User: How does a small helical binder hold a surface where exposed aromatic and methionine side chains lie among charged ones? The target is a glyoxalase from an unclassified Streptomyces, possibly one domain of it.

Target: MTIRRIVHNEQVESEEGMATSRDFYGLLGFEEVMHMGWVMTMASPSNPTAQISFFTEERTAPVVPDLSVEVEDVDAVYAQVVASGADVVRELRDEEWGVRRFFVRDPNGRVVNVLSHQR

Starting 64-residue minibinder: MTIKEELYKALRKYIEKNPEALAEAKKEGEEAFNELIETMVDNFLDIFEKETIKRLIKELEEKQ

Structure prediction before any mutation:
Amino acid sequence: MTIRRIVHNEQVESEEGMATSRDFYGLLGFEEVMHMGWVMTMASPSNPTAQISFFTEERTAPVVPDLSVEVEDVDAVYAQVVASGADVVRELRDEEWGVRRFFVRDPNGRVVNVLSHQR
Amino acid sequence: MTIKEELYKALRKYIEKNPEALAEAKKEGEEAFNELIETMVDNFLDIFEKETIKRLIKELEEKQ
């Protein structure tokens, strides 16, 4: 089984927290490429896949995973996760846009989105 | 148009209307710019529910 990608997202408390995050990640070399009131994305122009997004509205609903892990074979991973007795908070299913995913709570209480792209 | 294609077009148009963001996004050429938008699209589709994606598309089209 192969991990292909990890996507990290940050929830922030307010627009003020978003601005503070913009300033900090700017020191690291990220540039703001999108800012829509409740969501902001920063990226590296020299490495376009190096991105991080910040959210203010998703503290209580809908469920926004704390991180996403793209795997080669989500069905195989799902079987192992279920067999382990882990807290599956959303069952494995296909989304209309070609993502097949489930959500599982890790030992620290974070929600992990485990997915594969349908070719 | 699929929801993925709608999101891509909405994000691309949004960035193209912001000269500073556009200049930075195109700093490494057209292929890098396309990859940046494709990555944004893939990341949002991985993270969000259908209704959240629809909301984002609508807000991007309203040019906010």

Model: It has to cover the nonpolar patches without burying unpaired charges. All structures and binding effects here come from computation rather than measurement. Each trial is compared with the parent, the best design so far.

User: The first trial combines E28Q in helix 2, I47V in helix 3 and F48M in the following loop. What happens?

Model: The combination is predicted to be neutral, so the parent stays. Met48 keeps the old contact with target Trp38 and adds Phe55, while the shorter Val47 only grazes target Asn9 and Pro65. Gln28 trades target Ser46 for a hydrogen bond to Pro45's backbone. Gains and losses may cancel.

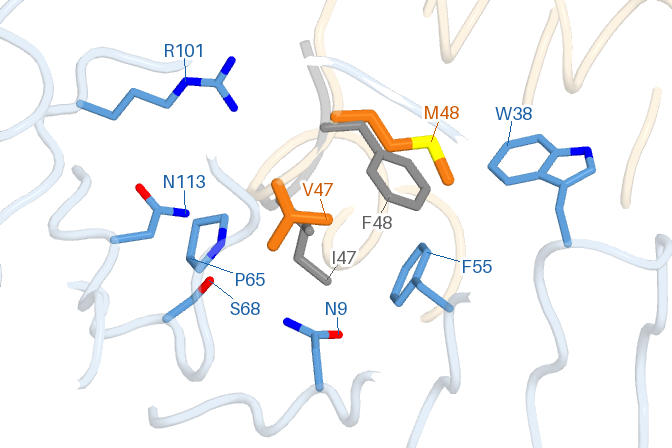
I47V and F48M near target Trp38, Phe55 and Pro65, with old side chains gray, new ones orange and target residues blue. Dashes in these pictures mark polar contacts in a single prediction; a bond that most other predictions lack is treated as absent in the text.

User: What about F48Y, with E59Y in helix 4?

Model: Predicted affinity decreases, and the pair is dropped. Both original residues touch target Trp38, with Glu59 hydrogen-bonding to it. Tyrosines might crowd that area, but the variant's placement is too uncertain to tell.

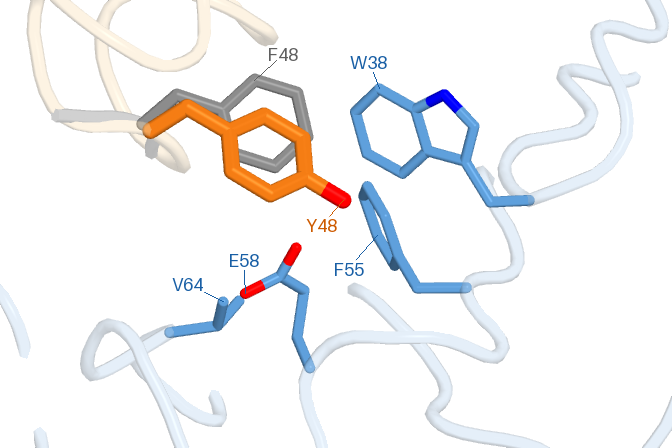
F48Y, laid onto the parent's pose, near target Trp38 and Phe55.

User: And E24Y in helix 2, L36A in helix 3 and E59V?

Model: These are predicted to be harmful and are discarded. No reliable binding arrangement emerges. Alanine would cover less of target Val33 and Pro48 than Leu36 does, and valine cannot make Glu59's hydrogen bond. Either might outweigh removing Glu24's charge from beside target Glu31.

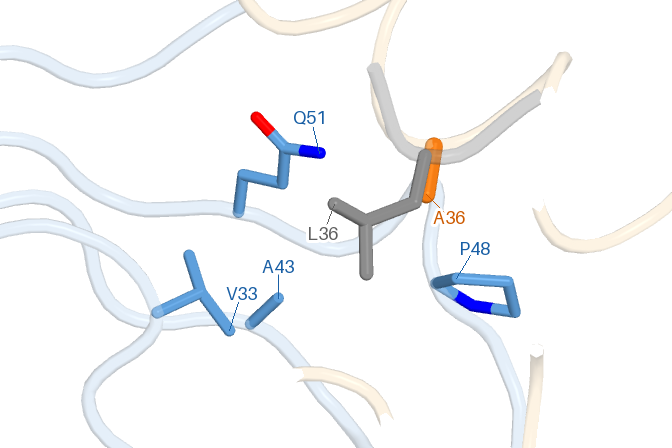
L36A beside target Val33, Pro48 and Gln51.

User: What does A32E do alone, in helix 3?

Model: Predicted affinity holds steady, and the parent remains. Glutamate rests against target Pro48, which alanine hardly reaches, but that extra contact apparently adds little.

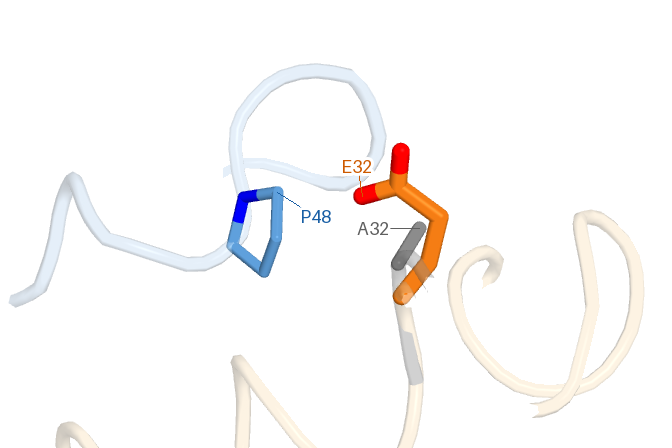
A32E next to target Pro48.

User: And F48M by itself?

Model: Predicted affinity increases, making this the new parent. Met48 retains the Trp38 contact and the backbone hydrogen bond to target Arg101, and also reaches target Phe55, as binder Phe44 and Ile47 now do. A flexible chain probably fits between these aromatics better than a rigid ring.

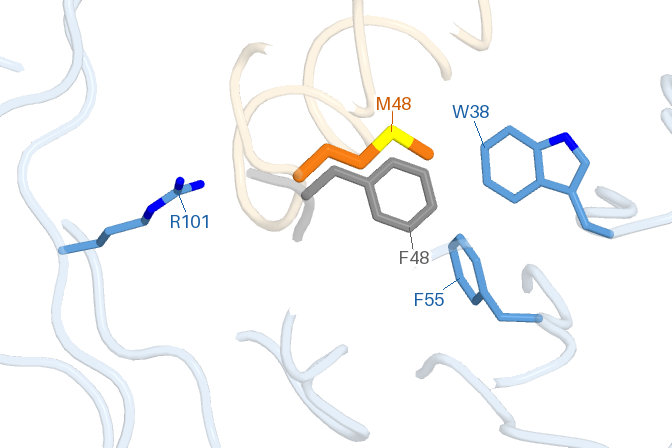
F48M among target Trp38, Phe55 and Arg101.

User: Next come A21V, in the loop before helix 2, E28Q and A32R.

Model: The set is predicted to be beneficial and carries forward. Val21 gains nonpolar contact with target Val33, Arg32 lies against target Pro48, and the backbone of binder Leu22 hydrogen-bonds to target Glu31. Gln28 stays peripheral. Better coverage of this edge may help, though no change is isolated.

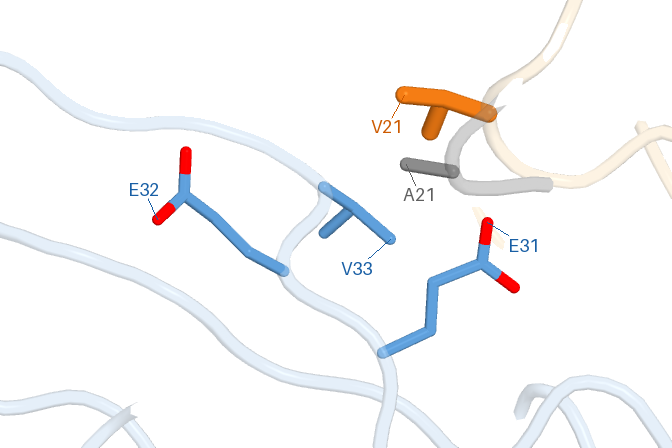
A21V alongside target Glu31, Glu32 and Val33.

User: How about T39I, F44L and I47V in helix 3, plus I53L in helix 4?

Model: Together they increase predicted affinity, and all are kept. Ile39 extends threonine's contact with target Gln51 to Pro48 and Thr49, plausibly because it offers more nonpolar surface. Leu44 loosens phenylalanine's hold on target Met34 and Val39, while binder Met48 picks up Val39. Val47 exchanges target Asn113 for Asn9, and Leu53 stays on target Trp97. The credit cannot be divided.

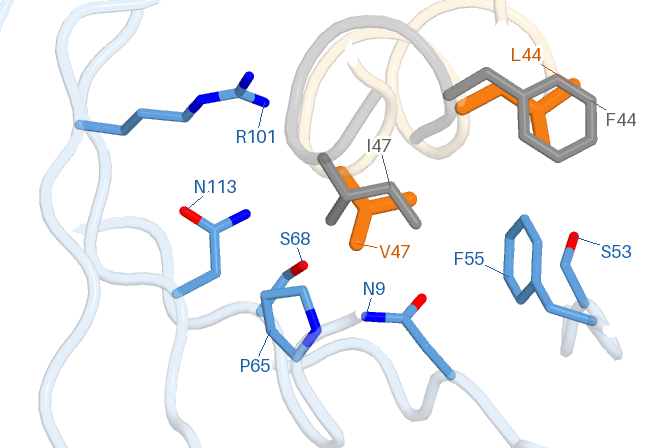
I47V and F44L near target Asn9, Phe55 and Pro65.

User: What follows from L11S in helix 1 with L36I?

Model: The pair is predicted to be helpful and joins the parent. Ser11 gives up leucine's contact with target Met34. Ile36 shifts from target Ala43 to Val33, keeping Pro48. The backbone of binder residues 22 to 24 gains hydrogen bonds with target Glu31 and Glu32, so this stretch may settle better against the strand.

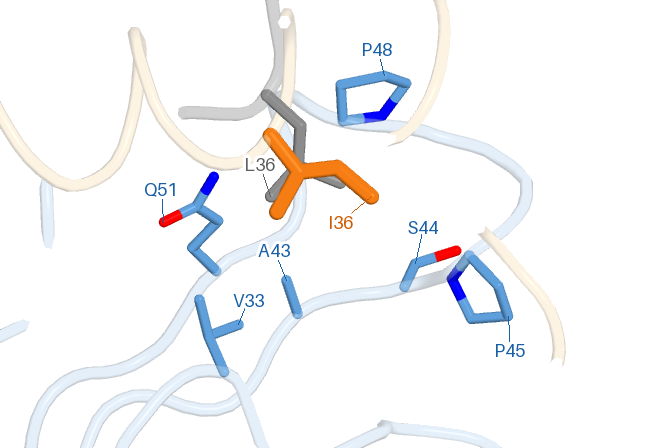
L36I among target Val33, Ala43 and Pro48.

User: What if M48F restores the original ring?

Model: That is predicted to be deleterious, so methionine stays. Phenylalanine touches the same target residues, Trp38, Val39 and Phe55, but binder Val47 loses target Asn9, and helix 4 loses polar links to target Arg59. The ring may nudge its neighbours aside. Both direct comparisons favor methionine.

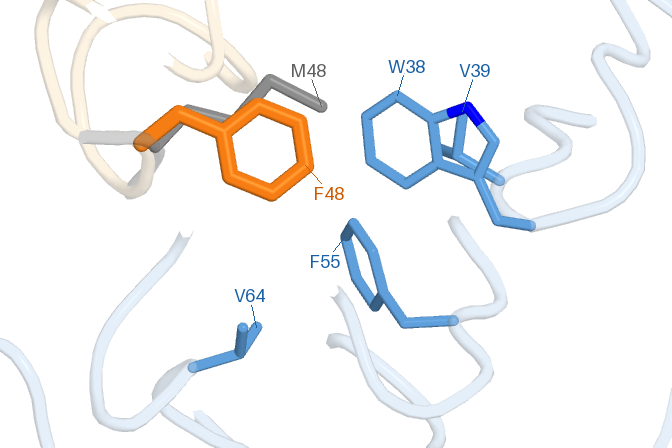
M48F beside target Trp38, Val39 and Phe55.

User: And Q28L with K50H, in helix 4?

Model: They are predicted to be harmless but bring no gain, and are left out. Residue 28 still just brushes target Pro45. His50 keeps target Trp97 but loses lysine's salt bridge to Glu96, suggesting that bridge is dispensable.

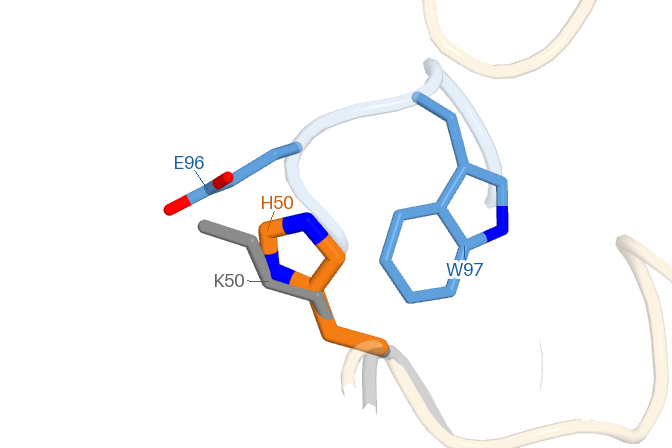
K50H by target Glu96 and Trp97.

User: Does R32K matter?

Model: Predicted affinity is essentially unchanged, and arginine stays. Lysine still lies on target Pro48, hydrogen-bonding to the backbone of Ser46 instead of Pro45. Either long, positive side chain seems to suit this loop.

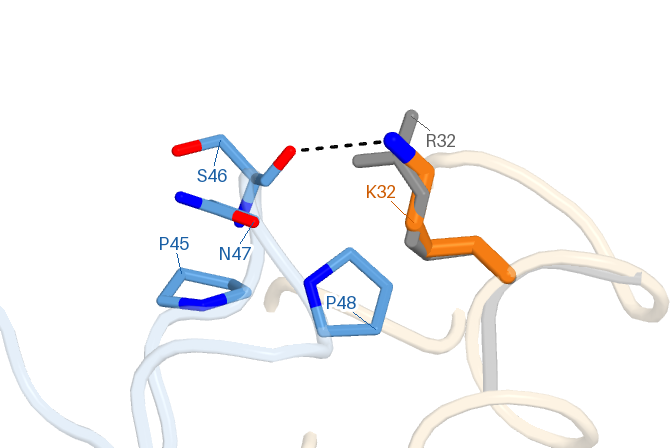
R32K at target Pro45, Ser46 and Pro48.

User: What about V21A with E49D, in the loop before helix 4?

Model: The predicted effect is neutral, leaving the parent in place. Ala21 largely lets go of target Val33, and the shorter Asp49 loses glutamate's salt bridges to target Arg90, Arg93 and Arg101. It also escapes target Glu95's like charge, but the contacts don't fully explain the tolerance.

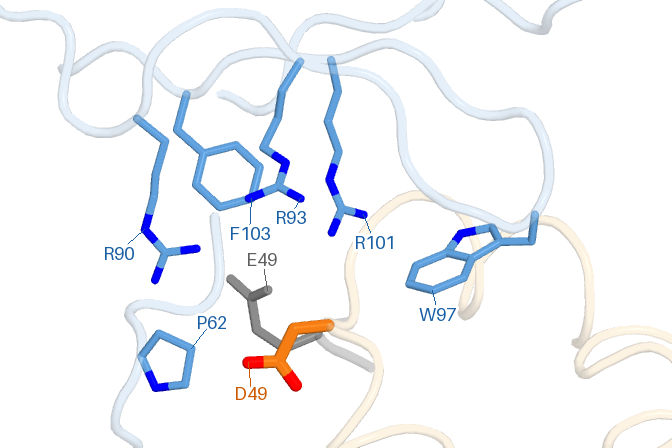
E49D near target Arg90, Arg93 and Arg101.

User: Now N43R in helix 3, with E49D, K50R and E59G?

Model: Predicted affinity decreases sharply, and none is adopted. The complex cannot be modelled with confidence. Asn43 hydrogen-bonds to target Arg5, so arginine there could bring repulsion and crowding. Gly59 would give up target Trp38 and might weaken its helix. E49D was tolerated earlier, making it a less likely cause.

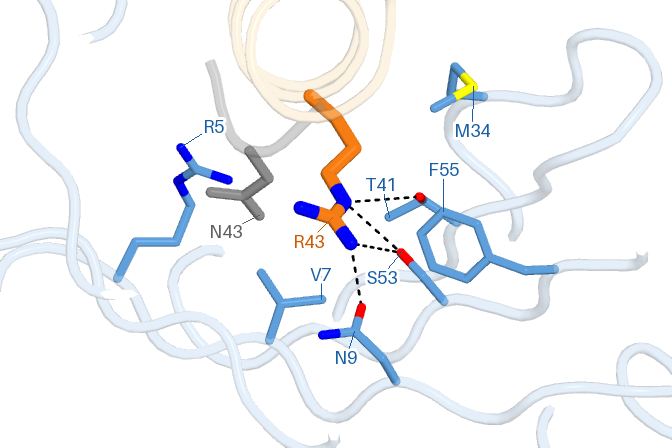
N43R near target Arg5, Val7 and Asn9.

User: How do Y14F in helix 1 and E59D fare?

Model: They are predicted to be neutral and aren't retained. Phe14 covers target Met34 and Met36 as tyrosine does, so the hydroxyl seems unnecessary. Asp59 loses the salt bridge to target Arg59 but preserves the hydrogen bond to Trp38.

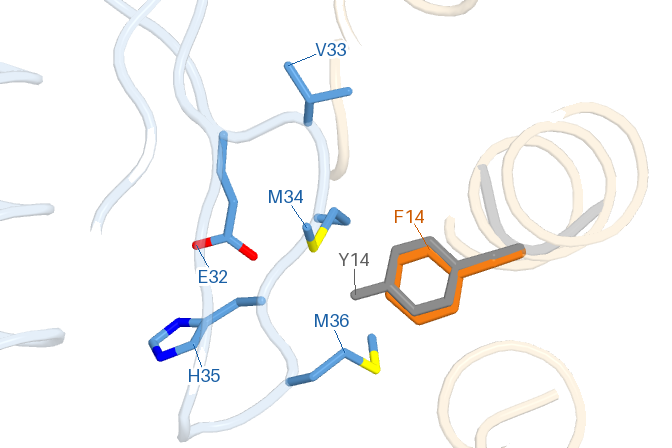
Y14F beside target Met34, His35 and Met36.

User: And E24N with L56W in helix 4?

Model: This pair is predicted to be strongly deleterious and is dropped. Trp56 keeps target Trp38 but moves from Met34 to Met36, and binder Met48 loses target Val39. Asn24 loses target Pro45 and the backbone hydrogen bond to Glu31. The bulky indole may wedge the surfaces apart, though either change could be responsible.

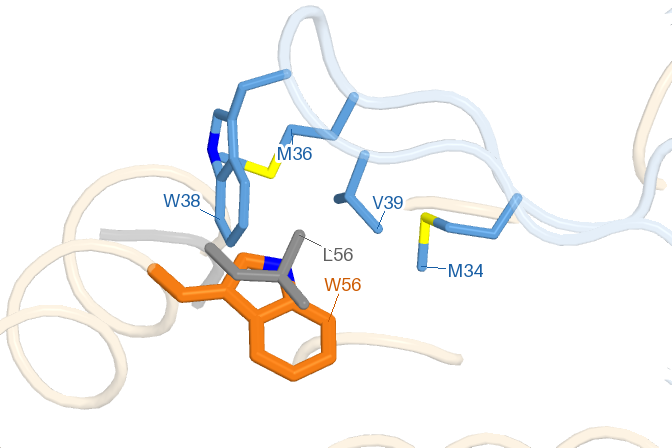
L56W among target Met34, Met36 and Trp38.

User: What about L44E with R55S in helix 4?

Model: A large decrease in affinity is predicted, so the parent stands. Glu44 leaves target Phe55 for Met34, placing a charge in nonpolar surroundings, which is probably costly. Ser55 hydrogen-bonds to target Arg59 but abandons Trp38, which may also hurt.

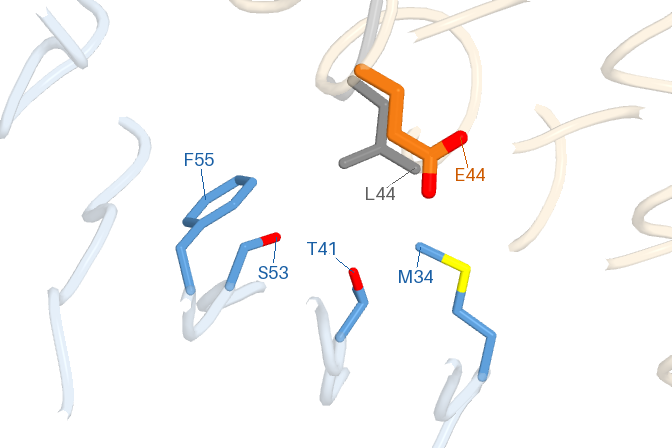
L44E near target Met34, Thr41 and Phe55.

User: And I15V in helix 1 with E61K in helix 4?

Model: Predicted affinity increases, and both are kept. Residue 15 only skims target Val33 either way, and residue 61 has no lasting target contact. Binder Leu22 gains contact with target Glu31 while links to target Arg59 disappear, so the contacts offer no clear explanation.

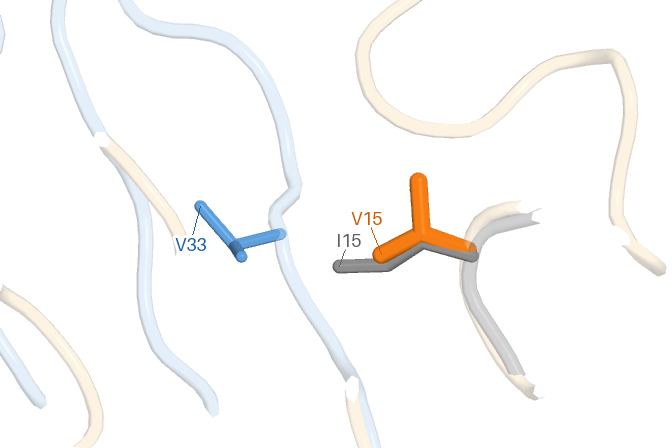
I15V near target Val33.

User: Which design is best overall?

Model: That last variant, with a confidently modelled interface and predicted affinity far above the start.

Final design: MTIKEELYKASRKYVEKNPEVLAEAKKQGEERFNEIIEIMVDNLLDVMEKETLKRLIKELKEKQ

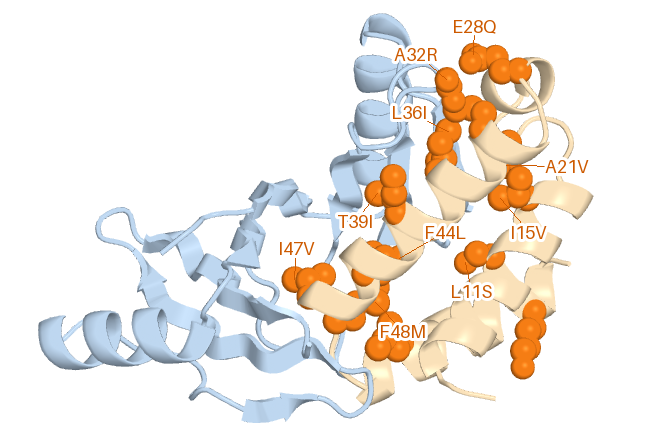
The final complex, target pale blue and binder pale orange, with side chains that differ from the start as orange spheres.

User: So what does this target want?

Model: The predictions favor moderately sized nonpolar side chains over target Met34, Trp38, Val39 and Phe55. Methionine at binder position 48 is the best-supported choice, accompanied by Leu44, Val47 and Leu56, with an aromatic at 14. Ile36 and Ile39 cover the target's Val33 and Pro48 region, while the binder backbone around 22 to 24 hydrogen-bonds to target Glu31 and Glu32.

Binder Asn43 and Asp46 meet target Arg5, Leu45 and Leu53 cover target Trp97, and an acidic residue at 59 hydrogen-bonds to target Trp38, though none is tested alone. Positions 28, 32, 49 and 50 tolerate some variation.

The predictions argue against an aromatic ring at 48. Less certainly, since these changes come in groups, they disfavor charge at 44, arginine at 43, great bulk at 56, alanine at 36 and losing the acid at 59.